# Designing a three-helix minibinder against a DUF3558 domain

The surface covered here is a patch of strands and loops on a DUF3558 domain-containing protein from *Rhodococcus fascians*. It mixes exposed aromatic and aliphatic side chains with charged residues of both signs. The structures, contacts and rankings below are all computed; no assay stands behind them.

Target sequence: MVGLMMLVAGCGESTPSAPNAALPTSTSAAPIATEPWDPCTIPDNAVEVAGLDVESKSSNLFGDAPLSNDWKTCIWTDPDPGSWYFLGAFSGFHSLDDLEANDRFNQFSKVDGLGGYQFLRADRPAGRSCGMAFEVEKGLVYFVLDTRAASEPARDPCVEIENIARTTRASLPPISN

Starting binder: MTIREIEKEAKRRLKKILPKDEAYEAFRKFKMMVDPMKMDGSDPEEIEKVFKLFVDYYRKKKR

On the target, Trp71, Ile75, Phe86, Phe90 and Val144 offer hydrophobic strand surface, and Leu61 and Phe62 add a greasy loop. Around them lie Arg104, Arg121, Arg124 and Arg148, and the acids Asp103, Asp123 and Asp146. The binder's helix 2 makes most of the modelled contacts, while helices 1 and 3 touch the edges.

Each mutant is compared with the current lead and replaces it only if it ranks higher; otherwise its mutations are dropped.

## The Phe86 strand and the Phe62 loop

The first mutant combines R28F in helix 2 with Y57E in helix 3. Predicted affinity is higher, so both mutations carry forward. Binder Arg28 pairs with target Asp146 but sits close to the like-charged Arg124; Phe28 gives up the pairing and packs on Phe86 and Arg124. Tyr57 loses its packing on Gly63, and Glu57 lies near the like-charged Asp64. A likely reason for the gain is that an aromatic ring suits Phe86, though the two mutations are not separated.

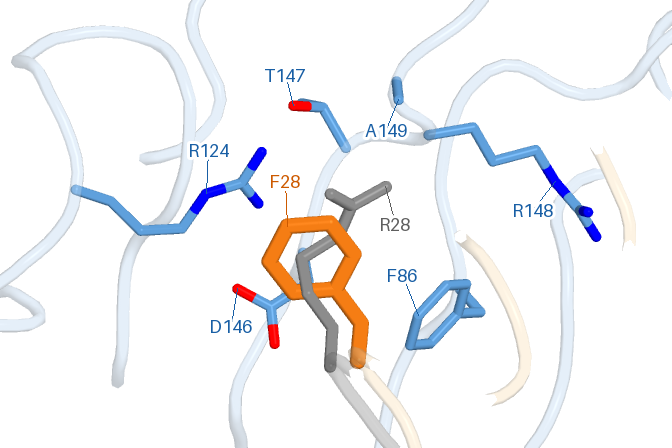
R28F, with the old side chain gray, the new one orange and target residues including Phe86, Arg124 and Asp146 blue. Only one of the repeated predictions is pictured each time, with dashes for its possible hydrogen bonds; the discussion ignores those that don't recur across predictions.

The next mutant pairs K29E, in helix 2, with V50L, in helix 3. It ranks much lower. Lys29 packs on target Ile75 and Phe86; Glu29 keeps only Phe86. Leu50 still packs on Phe62, as Val50 does. Reversing the charge at 29 may contribute, but these small contact changes do not account for so large a drop.

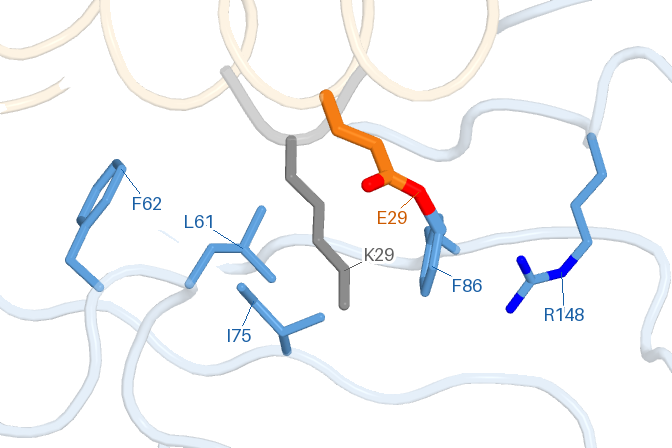
K29E, shown with target residues Leu61, Ile75 and Phe86.

Three helix 2 mutations come together next: Y24D, M33I and K38I. The mutant is predicted to impair binding. Asp24 still packs on target Ala149. Ile33 keeps Phe62 and Leu67 and gains Leu61, but loses Ala65 and Pro66. Ile38 still packs on Arg104, yet the salt bridge from Lys38 to Asp103 is gone. Losing that charge pair is a plausible cause, not an isolated one.

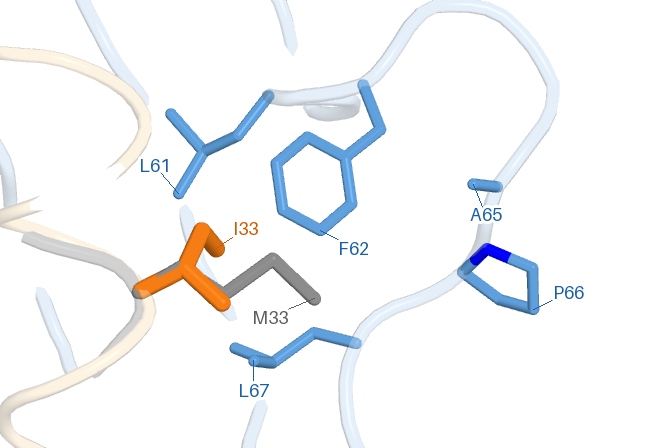
M33I, shown with target residues Leu61, Phe62, Ala65, Pro66 and Leu67.

Another mutant carries M32Q and K38I in helix 2 and L53E in helix 3. Predicted affinity is lower. Met32 packs among Phe86, Gly88, Phe90, Val144 and Asp146. Gln32 keeps the two phenylalanines and Val144, and hydrogen-bonds to Asp146 and to the backbone of Val144. Ile38 again lacks the salt bridge to Asp103, and Glu53 loses Leu53's packing on Ala65. Perhaps a polar side chain suits this largely hydrophobic spot less well than Met.

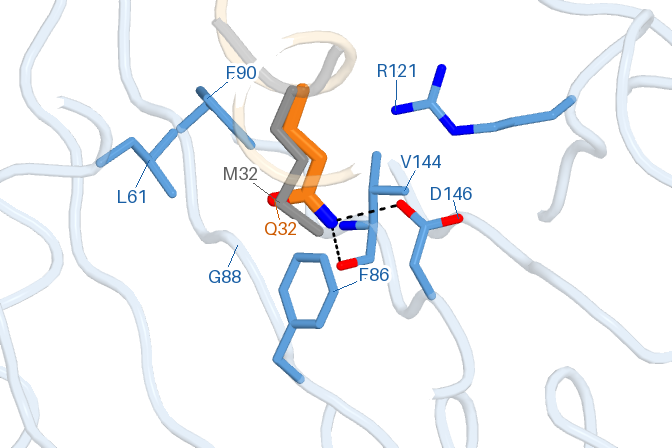
M32Q, shown with target residues Phe86, Phe90, Val144 and Asp146.

## The Trp71 and Thr73 strand

Now helix 2 takes Y24D, E25A and P36Q. This mutant ranks higher and becomes the current lead. Asp24 packs on target Phe86, where Tyr24 touches Ala149. Ala25 keeps Phe86 but drops Glu25's salt bridge with Arg148, which the binder's Asp21 now makes instead. Pro36 packs on Leu67, Trp71 and Phe90; Gln36 keeps only Trp71 and adds a hydrogen bond to Thr73. That new polar contact may help, but no one mutation can claim the gain.

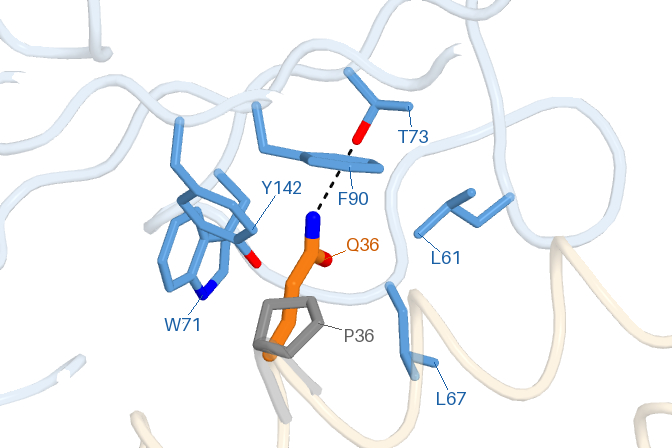
P36Q, shown with target residues Leu67, Trp71, Thr73 and Phe90.

From this lead, the next mutant has F28R, M32V and Q36M. It is predicted to impair binding. Phe28 packs on Ile75, Phe86, Gly88 and Asp146. Arg28 keeps Phe86 and gains a salt bridge with Asp146, but loses Ile75 and Gly88. The shorter Val32 gives up Met32's contacts with Leu61 and Val144 and gains Phe86. Met36 trades the hydrogen bond to Thr73 for packing on Thr73 and Phe90. One reading is that the salt bridge does not repay the lost aromatic surface at 28.

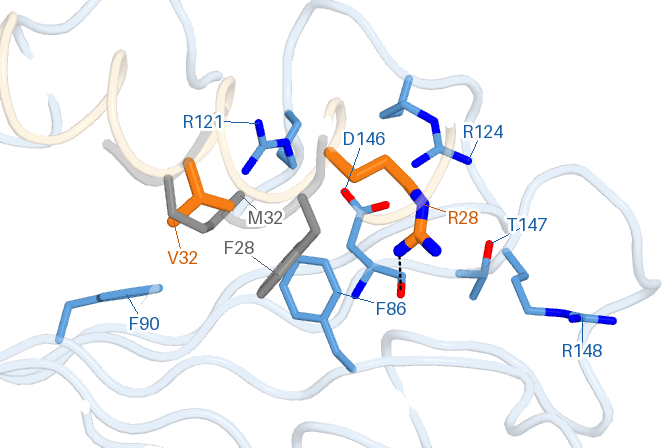
F28R and M32V, shown with target residues Phe86, Phe90, Arg124 and Asp146.

Q36F, M39I and E57D follow. Predicted affinity is lower, even though Phe36 packs on more of the target: Leu61, Phe62, Trp71, Thr73 and Phe90. It lacks Gln36's hydrogen bond to Thr73. Ile39 keeps Trp71, Leu99, Asn102 and Tyr142, exchanging Asp98 for His94. Asp57 loses Glu57's packing on Phe62 and sits near like-charged Asp64. Added hydrophobic contact at 36 evidently does not ensure a better rank.

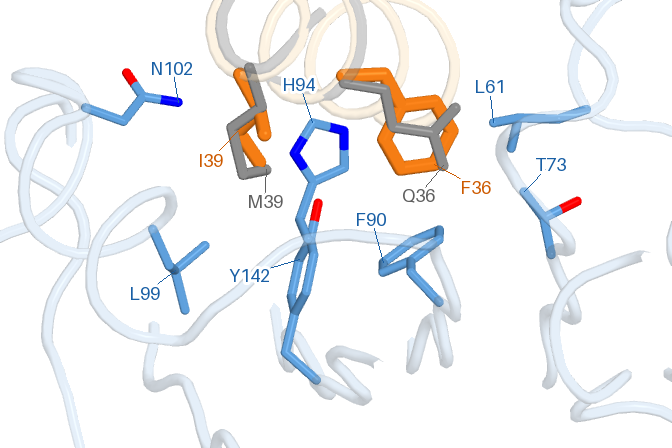
M39I and Q36F, shown with target residues Thr73, Phe90, Leu99, Asn102 and Tyr142.

The next pair is K29V and D40N. This mutant ranks lower. Val29 keeps target Leu61 but loses Ile75, plausibly because it is shorter than Lys. Asn40 retains both of Asp40's hydrogen bonds, to Trp71 and His94, and removes a like charge near Asp70. On paper that swap looks harmless, so the contacts at 40 do not explain the decline.

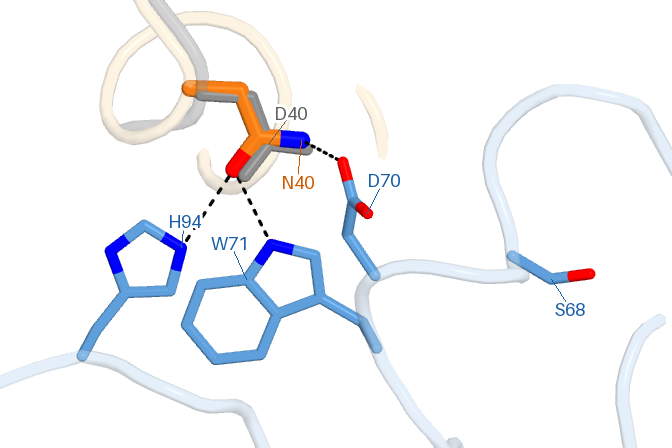
D40N, shown with target residues Ser68, Asp70, Trp71 and His94.

## The Ile75, Phe86 and Asp146 region

K20P, F28W and K29N are combined next, all in helix 2. Predicted affinity is essentially unchanged, and the current lead stays. Trp28 keeps all of Phe28's contacts and adds Leu87 and a hydrogen bond to Asp146. Asn29 loses Ile75 but hydrogen-bonds to the backbone of Leu61. Pro20 gives up only a faint contact with Ala150. Elsewhere, Asp21 loses its salt bridge with Arg148 and Lys31 its bridge with Asp146, which may offset the gains.

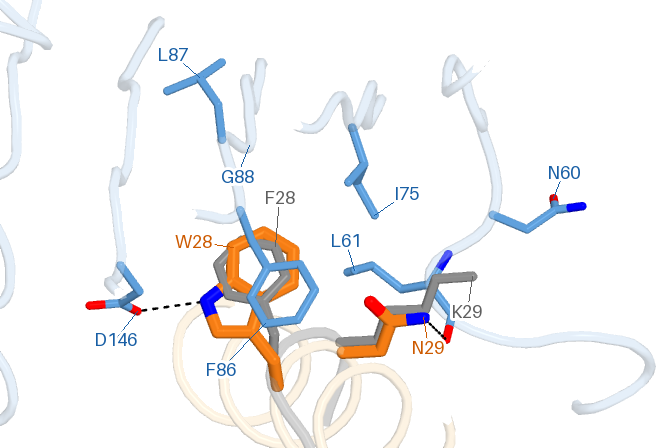
F28W and K29N, shown with target residues Leu61, Ile75, Phe86, Leu87 and Asp146.

F28W returns, this time with M33I. The mutant ranks level with the current lead, which is retained. Trp28 makes the same added contacts, and the same two salt bridges disappear. Ile33 keeps Leu61 and Leu67 but loses Phe62. At 28, a second kind of large aromatic side chain appears tolerable.

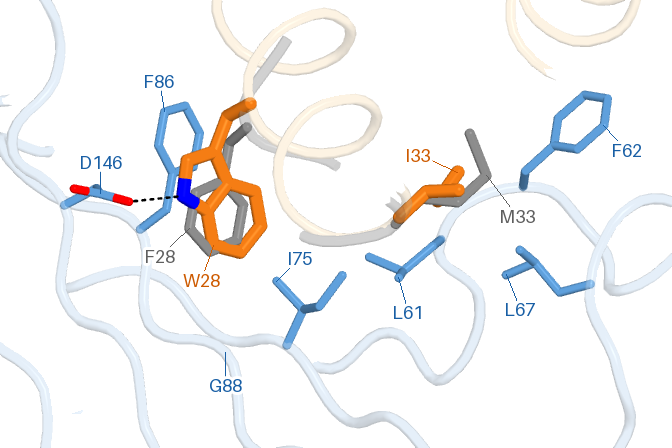
F28W and M33I, shown with target residues Leu61, Phe62, Ile75, Phe86 and Asp146.

Two larger aromatics come next, K20W and K29Y. They are predicted to impair binding. Trp20 packs on target Ala150, and Tyr29 keeps both Leu61 and Ile75, so the mutated positions lose nothing. However, Asp21 loses its salt bridge with Arg148, and Met32 and Met33 lose Leu61. The added bulk may disturb these neighbors, though the model cannot show which mutation matters.

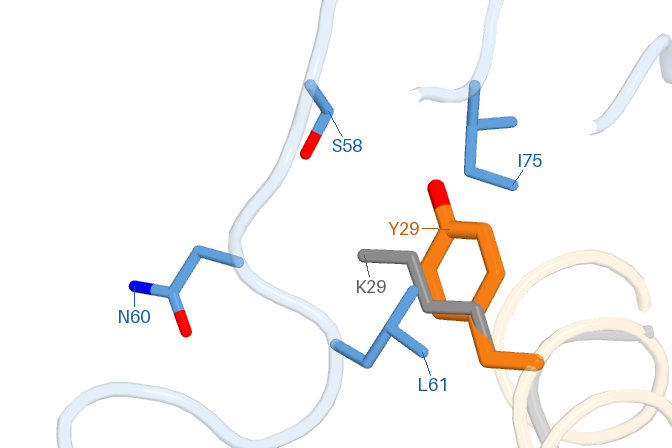
K29Y, shown with target residues Ser58, Asn60, Leu61 and Ile75.

## Trp71 again, and the edges

The following mutant spreads E7D, Q36E and F54Y over the three helices. It ranks about the same, so the lead is kept. Asp7 preserves the salt bridge with Arg104, Glu36 preserves both the packing on Trp71 and the hydrogen bond to Thr73, and Tyr54 still packs on Phe62 while bonding to the backbone of Leu61. Conserved contacts fit the flat result.

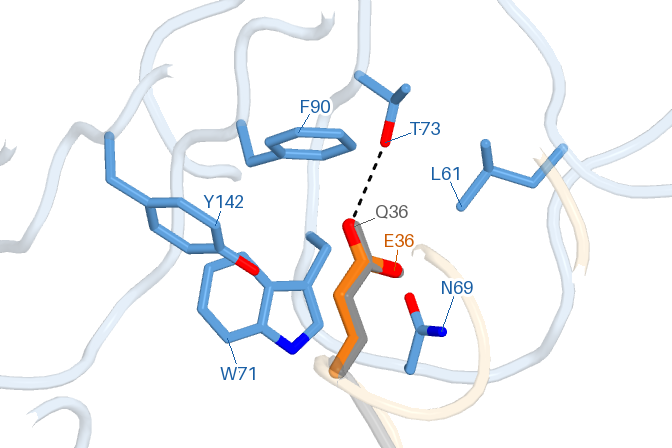
Q36E, shown with target residues Trp71, Thr73, Phe90 and Tyr142.

D24S and M32D are tried together. Predicted affinity is much lower. In the lead, Asp24 packs on Phe86, and Met32 on Leu61, Phe90 and Val144. The mutant has no dependable modelled placement, so its new contacts cannot be read. Putting a negative charge at 32, amid hydrophobic target residues, is a reasonable suspect.

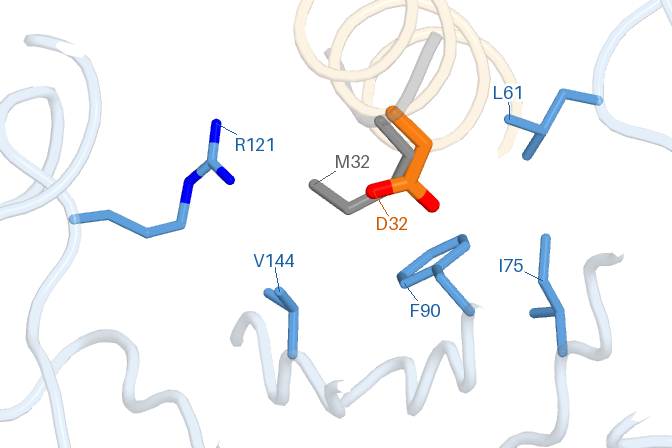
M32D, laid onto the earlier design's pose, with target residues Leu61, Ile75, Phe90 and Val144.

F28E and K38H form another pair. The mutant ranks lower. Glu28 keeps Phe86 and forms a salt bridge with Arg124, but loses Ile75 and Gly88 and sits near like-charged Asp146. His38 replaces Lys38's salt bridge to Asp103 with a hydrogen bond. Lost hydrophobic contact and the clash of like charges at 28 offer a likely explanation.

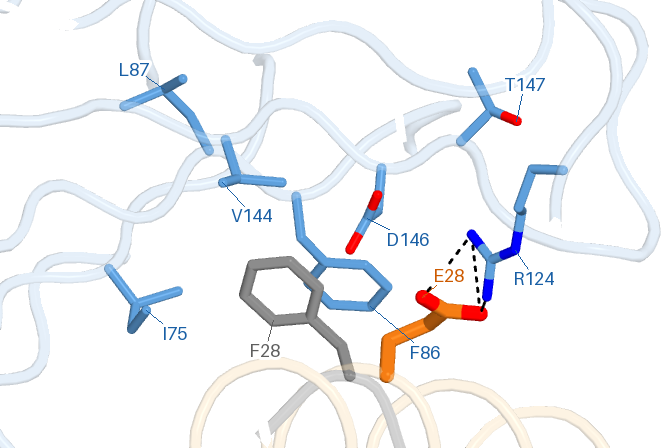
F28E, shown with target residues Ile75, Phe86, Arg124 and Asp146.

Q36E reappears, now with L53H and E57L in helix 3. Predicted affinity is much lower. This time Glu36 packs on Trp71 and Phe90 without the hydrogen bond to Thr73. His53 and Leu57 both still pack on Phe62, while Lys31 loses its salt bridge with Asp123. The contacts do not explain the size of the fall.

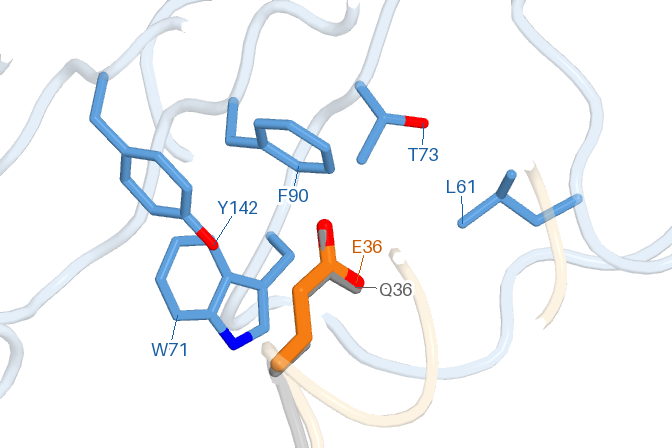
Q36E, shown with target residues Leu61, Trp71, Thr73 and Phe90.

Q36Y, M39L and F54W are the next combination. It is predicted to impair binding. Tyr36 keeps Trp71 but not the hydrogen bond to Thr73. Leu39 keeps Trp71, Asp98, Leu99 and Tyr142 but loses Asn102. Trp54 packs on Phe62 just as Phe54 does. The losses at 36 and 39 may both count.

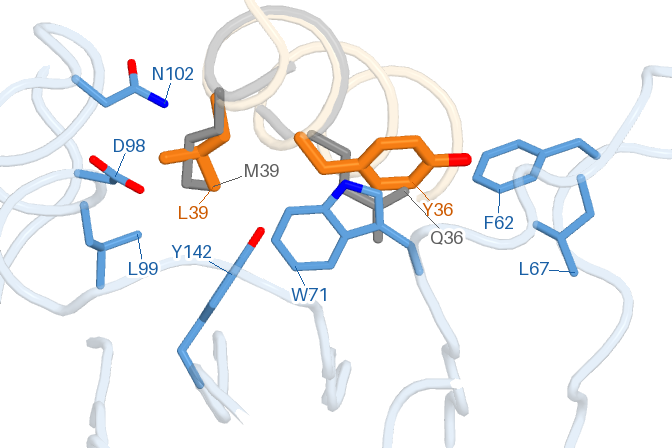
M39L and Q36Y, shown with target residues Trp71, Thr73's neighbor Trp71 aside, Leu99, Asn102 and Tyr142.

## The whole interface

The best design overall is the lead carrying R28F, Y57E, Y24D, E25A and P36Q. It ranks higher than the starting binder, and its interface is modelled with confidence.

Best design: MTIREIEKEAKRRLKKILPKDEADAAFFKFKMMVDQMKMDGSDPEEIEKVFKLFVDEYRKKKR

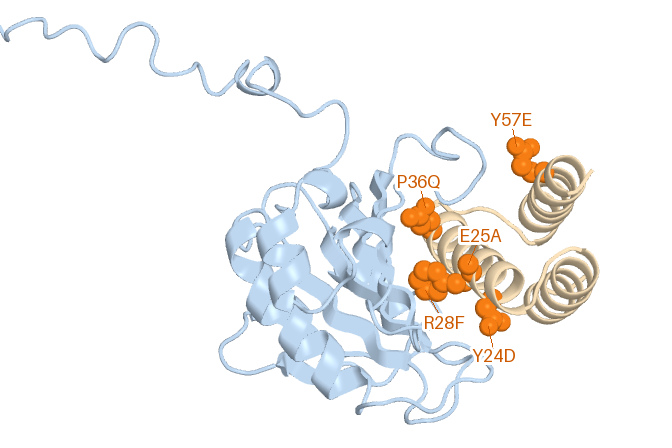
The whole complex, with the target pale blue, the binder pale orange and the side chains that differ from the start as orange spheres.

## What this target wants from a binder

The predictions favor a helix 2 that carries the interface. At 28, facing Ile75 and Phe86, they favor a large aromatic: Phe and Trp rank level, while Arg and Glu appear only in lower-ranked mutants. At 32, near Phe90 and Val144, Met is the safest choice; Gln, Val and especially Asp accompany losses. Met39, against Trp71, Leu99 and Tyr142, also outranks the mutants with Ile or Leu.

Position 36 favors a side chain that reaches Thr73 with a hydrogen bond while resting on Trp71. Gln does this; Glu gives mixed results, and Met, Phe and Tyr sit in weaker-ranked mutants. Lys29 is worth keeping, although Asn is tolerated in one combination; Glu, Val and Tyr fare worse in theirs. At 33, Ile gives one lower rank and one level one, so Met is merely the cautious choice.

For charge, Lys38 opposite Asp103 deserves keeping, since every mutant without it ranks lower. Lys31 near Asp123 and Asp146, and Asp35 near Arg104 and Arg121, make sensible pairs but are never mutated. What to avoid is a charge placed amid the hydrophobic strands, or extra bulk added for contact alone. Because mutations always travel in groups, these are leanings for each position, not proofs.